Client: The target is a winged helix-turn-helix domain-containing protein from Aliarcobacter.

Target sequence: MKSKRSKSQKAQIKEWLEDGLEIDFWKAVEYFKCRSLPQRVEELRKEGLKIKTKYEDGTRCATYYLEKEANAK

Starting antibody, VH and VL: VH: EVQLVESGGGLVQPGGSLRLSCAASGFTFRDSEMNWVRQAPGKGLEWVSYILPGPSMKYYADSVKGRFTISRDNAKNSLYLQMNSLRAEDTAVYYCARKPGLEGGGRLNDDSDYWGQGTLVTVSS VL: DIVMTQSPLSLPVTPGEPASISCRSSQSLLFFNDINFLDWYLQKPGQSPQLLIYLASNRFSGVPDRFSGSGSGTDFTLKISRVEAEDVGVYYCMQSYDGRTFGQGTRLEIK

A model of the two together, with the target as the first chain:
Amino acid sequence: MKSKRSKSQKAQIKEWLEDGLEIDFWKAVEYFKCRSLPQRVEELRKEGLKIKTKYEDGTRCATYYLEKEANAK
Amino acid sequence: EVQLVESGGGLVQPGGSLRLSCAASGFTFRDSEMNWVRQAPGKGLEWVSYILPGPSMKYYADSVKGRFTISRDNAKNSLYLQMNSLRAEDTAVYYCARKPGLEGGGRLNDDSDYWGQGTLVTVSS
Amino acid sequence: DIVMTQSPLSLPVTPGEPASISCRSSQSLLFFNDINFLDWYLQKPGQSPQLLIYLASNRFSGVPDRFSGSGSGTDFTLKISRVEAEDVGVYYCMQSYDGRTFGQGTRLEIK
């Protein structure tokens, strides 16, 4: 991440999620200097992104990711 | 056993071009932030560029912006640096480096920091 | 760009004695919730750099406990409680708050 980008935190997080990547508090802080990841996620959900939340065993930190197209398993 | 092996260095005239490659193995390349760091002979370290796992997210030092392009091929576990309009001040050993990411609790997600052995680029008339 | 300034640039040390290296940044590296985006690296003679300390004070895996980092905001210190011969090399601080910038390096030598 280079701070001289003009993109907002929301736009950067959207791009990350659309690349199929998962994001949590530490990734948002490290890569985007974003302290308010849940707020950015809610804004993106309101814009129509199908963002899901998961919690890993024993963790208090949410991890966000895009819902994939309906599974053809 | 993590390995990062740089290649593509050599002697080139000012204004020329060179492409560096870094072959990665022993870790999940596609999930890693990858970096190029250079060191001119007898000088300190200078960060050049990095690329996030989202491969469109690329960042450059001002000294190389517009002349160098970082890229990755996750299918081939390979990192690249295309260097154009080379100048004498670009002469350096170029290191490929993997930066471990932060995870839960603010700790790094791997027990090893990984740097290659470097490849020498010499820009001389 | 954030400028990183190390002192001293040359540090001769008697084996078994402590050493201290200072790093100052031109801007605060402190992120909300007391996270300082400052790392320390060592480059031993003839080797690639290796990470020692991350986020100002956390020792990376495998780094001996004689190495410690401290500081916050703009002022950071790396300490070696008892220098050994294998500690010879050049020490760099690096900020990762905005882009990445190395300090000039501190050459530690045995005298």

Residues are numbered sequentially along each chain. The structures and binding effects discussed here all come from computer modelling, not from measurement. The starting pair is the baseline. The first variant changes two neighbours in CDR-L1, VL F31->W and VL F32->H. What do the old residues do, and how does the variant fare?

Consultant: F31 packs against target V29, K33 and R35, and F32 against R35. The variant matches the baseline in silico, so the baseline stays. W31 keeps those contacts, adds C34 and hydrogen-bonds to the backbone of K33, while H32 both packs on and hydrogen-bonds to R35. VL F37, however, loses its packing on V29 and E30. Exchanging aromatic rings for aromatic rings probably preserves the character of this patch.

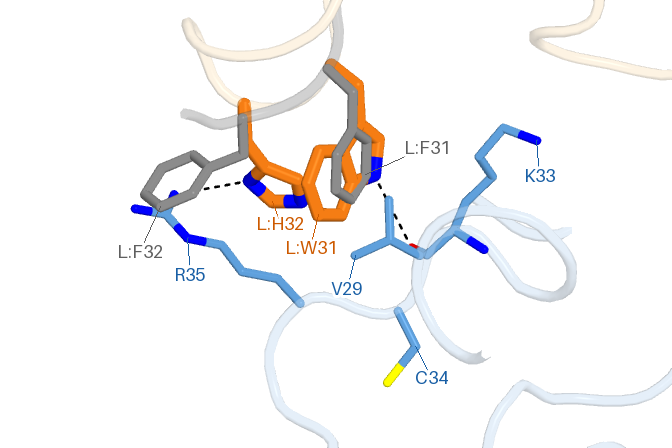
VL F31->W and F32->H near target V29, K33, C34 and R35, with the old side chains in gray, the new ones in orange and the target's residues in blue. Here and below, any dashes link polar atoms that lie close in one sampled model; the text goes by what most predictions agree on, which may be fewer bonds.

Client: Next, VH G54->Y in CDR-H2 comes with VL F37->P in CDR-L1. G54 only grazes target W16, D19 and L21, whereas F37 packs on V29, E30 and K33. What does the model say?

Consultant: This variant underperforms the baseline by a wide margin in silico and is not carried forward. Neither Y54 nor P37 is placed confidently enough to describe new contacts. Proline is smaller than phenylalanine and has no ring to stack, so losing F37 is a plausible cost, but the pair doesn't show which replacement does the damage.

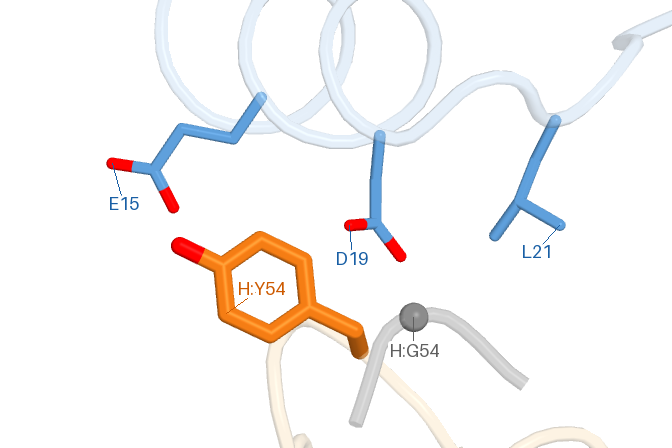
VH G54->Y near target E15, D19 and L21.

Client: What about VH G106->W in CDR-H3 together with VL F31->G? In the baseline, G106 lightly touches W26, and F31 has its packing on V29, K33 and R35.

Consultant: In silico the two designs are level, and the baseline stays. W106 packs on W26 and V29, while G31 keeps only a light touch on R35. Elsewhere, VH S56 gains a hydrogen bond to D19, VH E33 no longer sits close to the like-charged E30, and both VH L102 and VL I35 lose their packing on W26. The large new aromatic surface may offset what the glycine gives up.

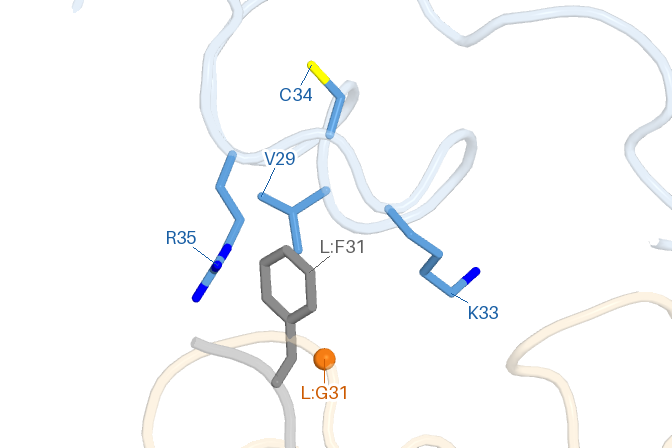
VL F31->G near target V29, K33, C34 and R35.

Client: Now VH Y50->L in CDR-H2 and VH G101->V in CDR-H3. Do the old residues matter to the target?

Consultant: Y50 has no steady target contact, and G101 only skims E30 and Y31. The variant performs on a par with the baseline in silico, which remains in place. L50 is just as detached, and V101 lightly touches K27 instead. VH L102 loses its backbone hydrogen bond to E30. Both positions contribute little contact before or after, which probably explains the small effect.

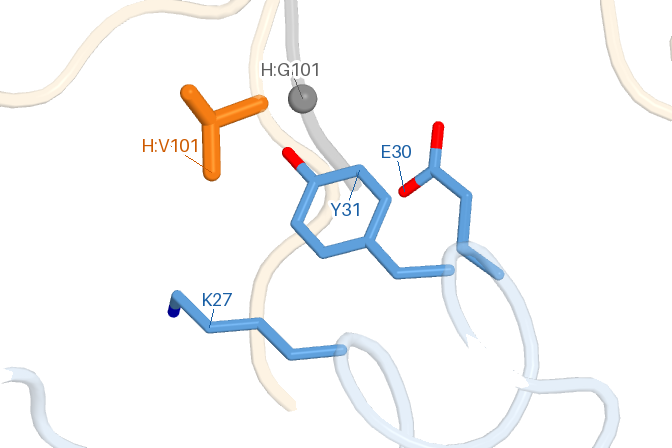
VH G101->V near target K27, E30 and Y31.

Client: Consider VH L102->A in CDR-H3 with VL F32->W in CDR-L1. L102 packs on W26 and E30 and makes a backbone hydrogen bond to E30; F32 packs on R35.

Consultant: The variant underperforms in silico, and the baseline is kept. A102 retains the backbone bond but loses the packing on both residues. W32 still packs on R35, and S56 gains a hydrogen bond to D19. The likeliest cost is alanine's small side chain, which leaves W26 less covered, though W32 isn't ruled out.

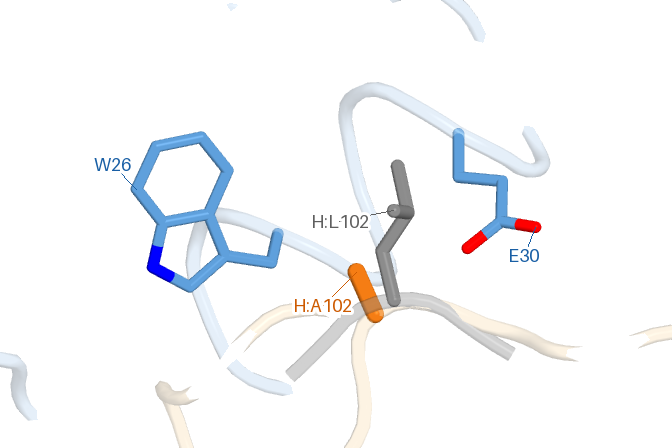
VH L102->A near target W26 and E30.

Client: VH G106->P joins VL F31->E in the next variant. The glycine has its light touch on W26, and F31 its packing on V29, K33 and R35. Does a negative charge suit a region containing K33 and R35?

Consultant: Not in this pairing: the variant underperforms the baseline in silico and is set aside. E31 merely brushes K33, although P106 does pack on W26. F32 gains packing on K33 and C34, but I35 loses W26, F37 loses V29 and E30, and VH K65 comes close to the like-charged K4. The opposite charge probably doesn't repay the lost aromatic packing.

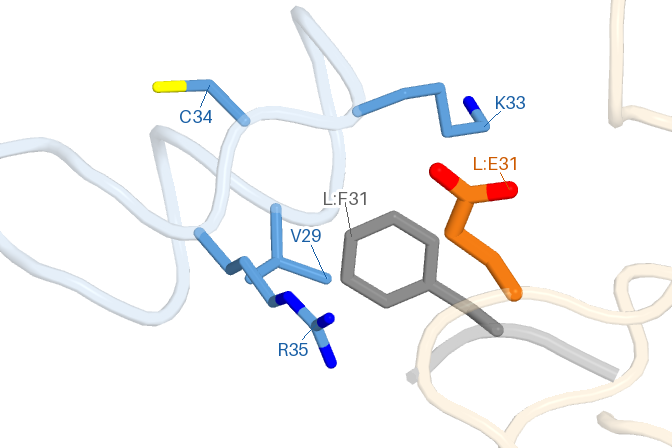
VL F31->E near target V29, K33, C34 and R35.

Client: Then VH E33->L in CDR-H1 and VH L52->V in CDR-H2. E33 sits close to E30, a like charge, and L52 packs on Y31.

Consultant: In silico this variant falls below the baseline, which is retained. L33 does pack on Y31, but V52 has no steady contact and the whole pose shifts. VH M57 loses its packing on E15 and W16, and L102 its packing on E30. Valine is shorter than leucine and may not reach Y31; the effect of removing the charge can't be separated from that.

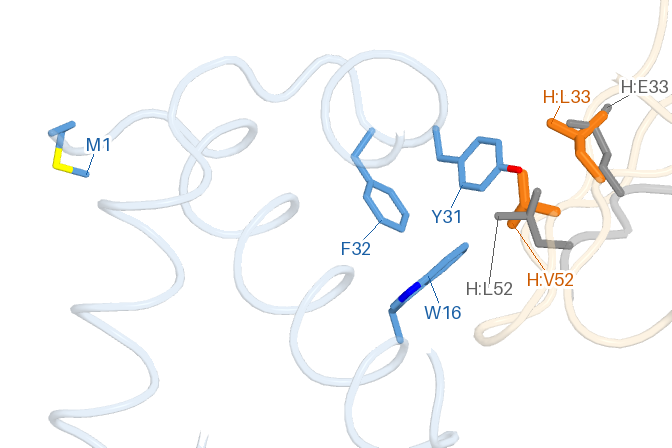
VH L52->V and E33->L near target M1, W16, Y31 and F32.

Client: How about two neighbours in CDR-H3, VH P100->L and VH G101->R? P100 grazes E30, and G101 grazes E30 and Y31.

Consultant: The variant neither outperforms nor underperforms the baseline in silico, so nothing is carried forward. L100 still grazes E30, while R101 now packs on it. Opposite charges should suit each other there, yet no predicted gain follows, and the contacts don't say why.

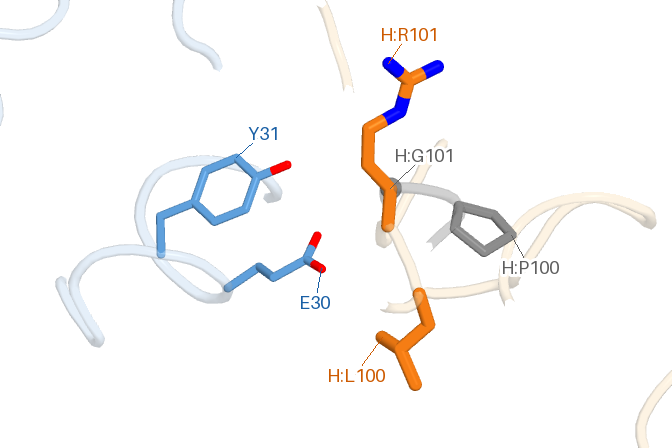
VH G101->R and P100->L near target E30 and Y31.

Client: Next come VH G106->Q and, in CDR-L3, VL Y97->F. G106 lightly touches W26, and Y97 makes a backbone hydrogen bond to K33.

Consultant: The prediction is again a draw, and the baseline holds. Q106 has no steady contact, and F97 only brushes K33 without the backbone bond. L102 also loses its backbone bond to E30, but VH R107 forms a salt bridge with E30. That new charge pairing may balance the losses.

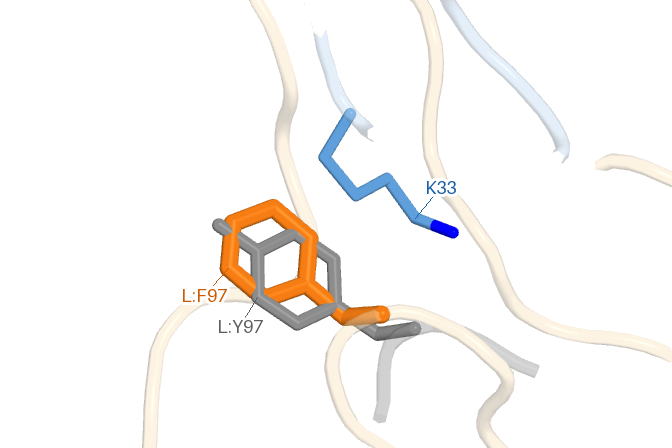
VL Y97->F near target K33.

Client: VH S56->A and VH L102->Y go together next. S56, in CDR-H2, hydrogen-bonds to E15; L102 packs on W26 and E30 and bonds to E30 through its backbone.

Consultant: This variant keeps pace with the baseline in silico without passing it, so the baseline stays. A56 has no steady contact. Y102 still packs on W26 and E30 but lacks the backbone bond. The pose shifts, VL L55 gains packing on W26, and VL S96 loses its backbone bond to K33. Tyrosine is large enough to keep W26 covered, which may be why the change is tolerated.

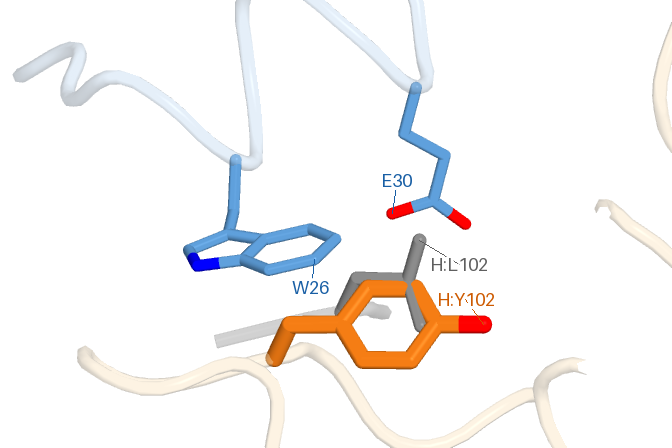
VH L102->Y near target W26 and E30.

Client: Now VH G105->R in CDR-H3 with VL F37->L. G105 lightly touches W26, and F37 packs on V29, E30 and K33.

Consultant: The variant underperforms in silico and leaves the baseline unchanged. R105 packs on W26, but L37 has no steady contact, and the pose shifts. Leucine is greasy but lacks the aromatic ring, so the lost F37 packing is a reasonable suspect, not a proven one.

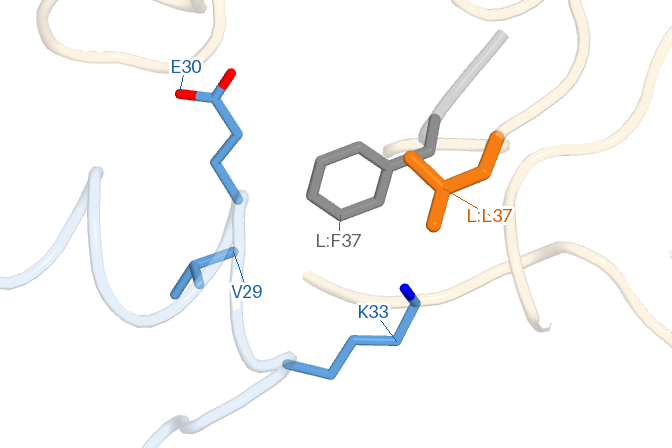
VL F37->L near target V29, E30 and K33.

Client: What if VH E33 becomes a large aromatic, E33->W, alongside VH G105->V? The old glutamate sits near E30, and G105 just touches W26.

Consultant: The baseline also survives this one: in silico, the variant underperforms it. W33 packs on E30 and Y31, while V105 has no steady contact. Removing a like charge and adding packing ought to help, so the contacts don't explain the result.

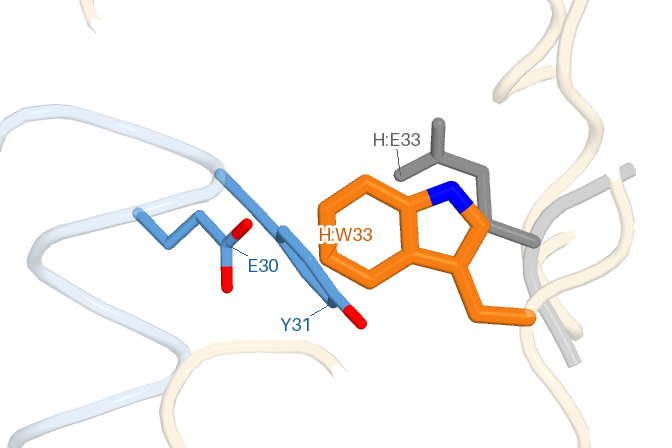
VH E33->W near target E30 and Y31.

Client: The next variant pairs VL F32->I with VL Y97->L. F32 packs on R35, and Y97 has its backbone hydrogen bond to K33.

Consultant: This variant outperforms the baseline in silico and becomes the new baseline. I32 packs on F25, V29 and R35, L97 packs on K33, and VL N33 gains packing on F25. Two compact greasy side chains probably suit this mixed surface, although their shares can't be separated.

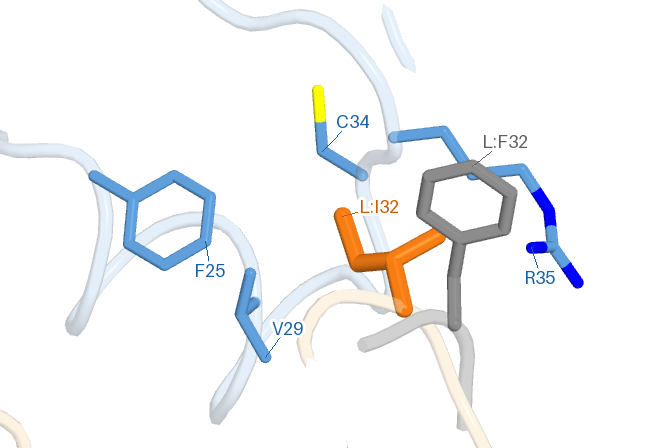
VL F32->I near target F25, V29, C34 and R35.

Client: Starting from that baseline, VL F31->D is combined with VL L97->K. F31 now packs on V29, K33, C34 and R35, and L97 on K33.

Consultant: The variant underperforms by a large margin in silico and is dropped. D31 only grazes V29 and K33, and K97 only grazes K33. I32 and N33 both lose F25, despite new contacts from L52 to W16, S56 to D19 and N33 to the backbone of C34. Trading two greasy side chains for charged ones, one of them matching K33's charge, is the probable problem.

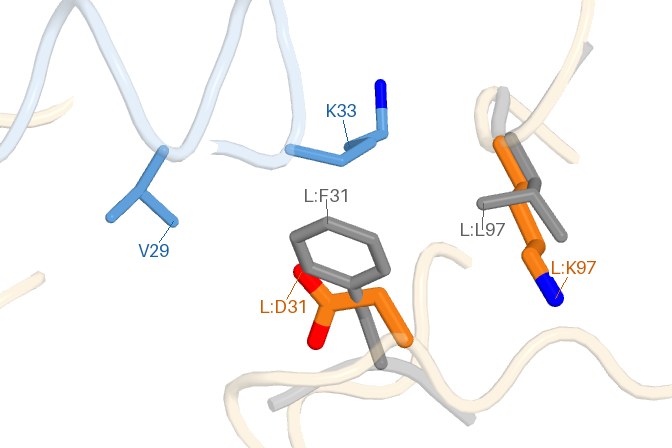
VL F31->D and L97->K near target V29 and K33, with the old binder laid onto the new pose.

Client: VH Y59->F in CDR-H2 is next, with VL F37->I. Y59 barely reaches Q12, while F37 packs on V29, E30 and K33.

Consultant: In silico it lands far below the baseline, which stays. Neither F59 nor I37 is placed confidently, so there are no new contacts to interpret. Since Y59 contributes little contact, the loss of the F37 ring is the likelier cause, but that remains an inference.

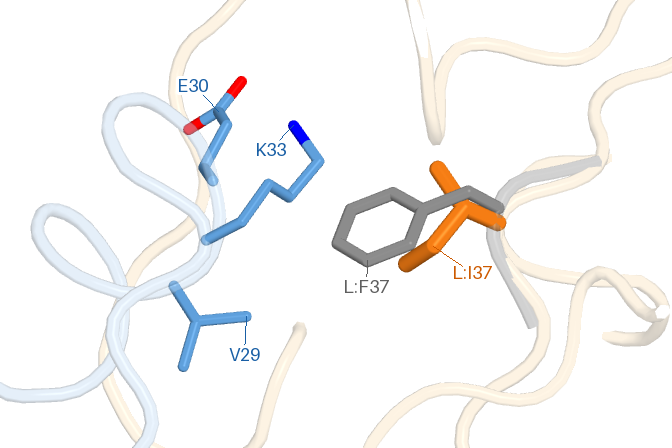
VL F37->I near target V29, E30 and K33, with the variant laid onto the earlier design's pose.

Client: Consider VH G54->N in CDR-H2 and VL R100->H in CDR-L3. G54 lightly touches D19 and L21; R100 has no steady target contact.

Consultant: This variant outperforms the baseline in silico and replaces it. N54 hydrogen-bonds to the backbone of E15 and packs on D19, though L52 loses its packing on F32. H100 remains without steady contact. A small polar side chain probably suits this polar spot, but H100's share is untested.

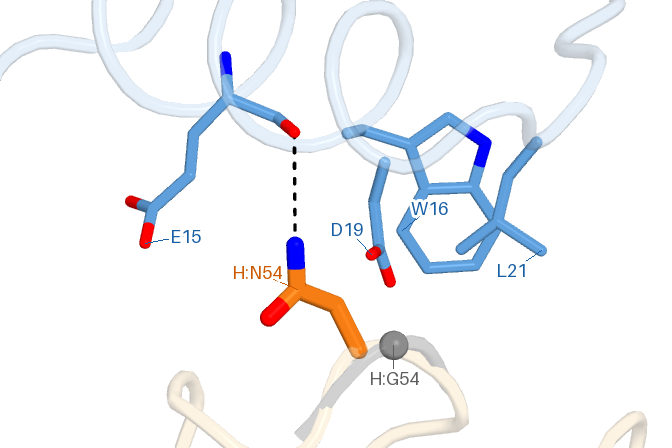
VH G54->N near target E15, W16, D19 and L21.

Client: On this baseline, VH K99->R in CDR-H3 joins VL F31->Q. K99 forms a salt bridge with E30, and F31 packs on V29, K33, C34 and R35.

Consultant: The baseline stands, because the variant underperforms it heavily in silico. R99 keeps the salt bridge. Q31 hydrogen-bonds to R35 but loses the packing, and S96 loses its backbone bond to K33. Replacing an aromatic ring with a polar chain is the likelier cost, though R99 isn't cleared.

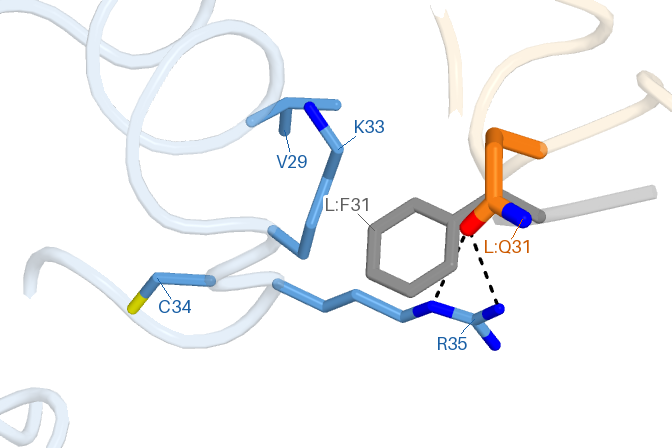
VL F31->Q near target V29, K33, C34 and R35.

Client: And VL I32->D with VL F37->I? I32 packs on F25 and R35, and F37 on V29, E30 and K33.

Consultant: This variant also underperforms by a large margin in silico, and the baseline is kept. Neither new side chain is placed confidently. A charged residue is a poor match for greasy F25, and I37 again lacks the ring, so either could contribute.

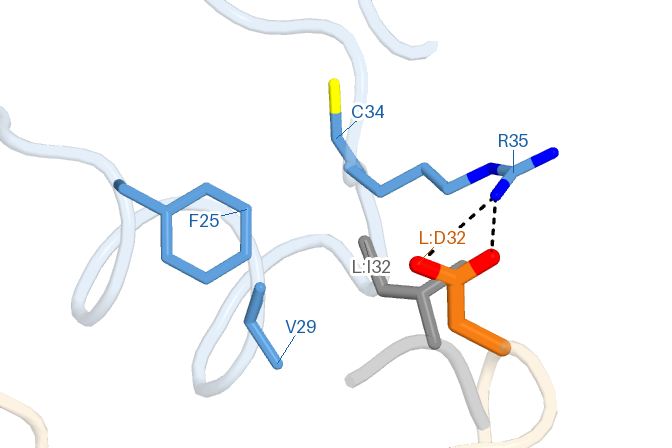
VL I32->D near target F25, V29, C34 and R35.

Client: Which design is the overall best?

Consultant: The current baseline, which carries VH G54->N and VL F32->I, Y97->L and R100->H. It far outperforms the starting design in silico, with a moderately confident predicted interface.

Final VH and VL: VH: EVQLVESGGGLVQPGGSLRLSCAASGFTFRDSEMNWVRQAPGKGLEWVSYILPNPSMKYYADSVKGRFTISRDNAKNSLYLQMNSLRAEDTAVYYCARKPGLEGGGRLNDDSDYWGQGTLVTVSS VL: DIVMTQSPLSLPVTPGEPASISCRSSQSLLFINDINFLDWYLQKPGQSPQLLIYLASNRFSGVPDRFSGSGSGTDFTLKISRVEAEDVGVYYCMQSLDGHTFGQGTRLEIK

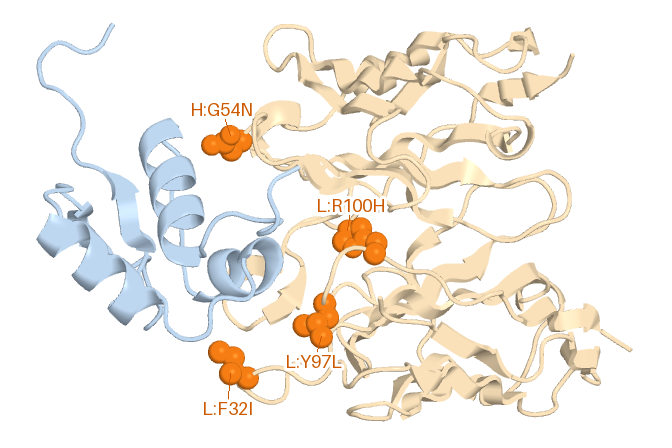
The whole final complex, with the target in pale blue, the binder in pale orange and the side chains that differ from the start as orange spheres.

Client: What does this target want from a binder?

Consultant: The predictions favor a greasy, partly aromatic VL surface over V29, K33 and R35. F37 is the clearest position to keep: proline, leucine and isoleucine all accompany losses, though always alongside another replacement. At position 31, phenylalanine or tryptophan looks suitable, while aspartate, glutamate and glutamine appear only in underperforming variants. Glycine there holds level, but only beside a new tryptophan in VH. Isoleucine at 32 and leucine at 97 are favored as a pair, reaching F25 and K33; avoid aspartate at 32 and lysine at 97.

On VH, position 102 seems to want a side chain large enough to cover W26: leucine or tyrosine, not alanine. Asparagine at 54 is favored beside E15 and D19, whereas tyrosine appears in a much weaker variant. Keep K99, whose charge pairs with E30; arginine also makes that pairing, but its only trial goes badly in company with F31->Q. Keep E33 too, despite its like-charged neighbour E30, since neither leucine nor tryptophan helps. Positions 50, 100 and 101 tolerate the changes tried and offer little predicted leverage.

The broader lesson is that a new contact doesn't guarantee a predicted gain. Protect the packing that already works, and test paired replacements separately before crediting either one.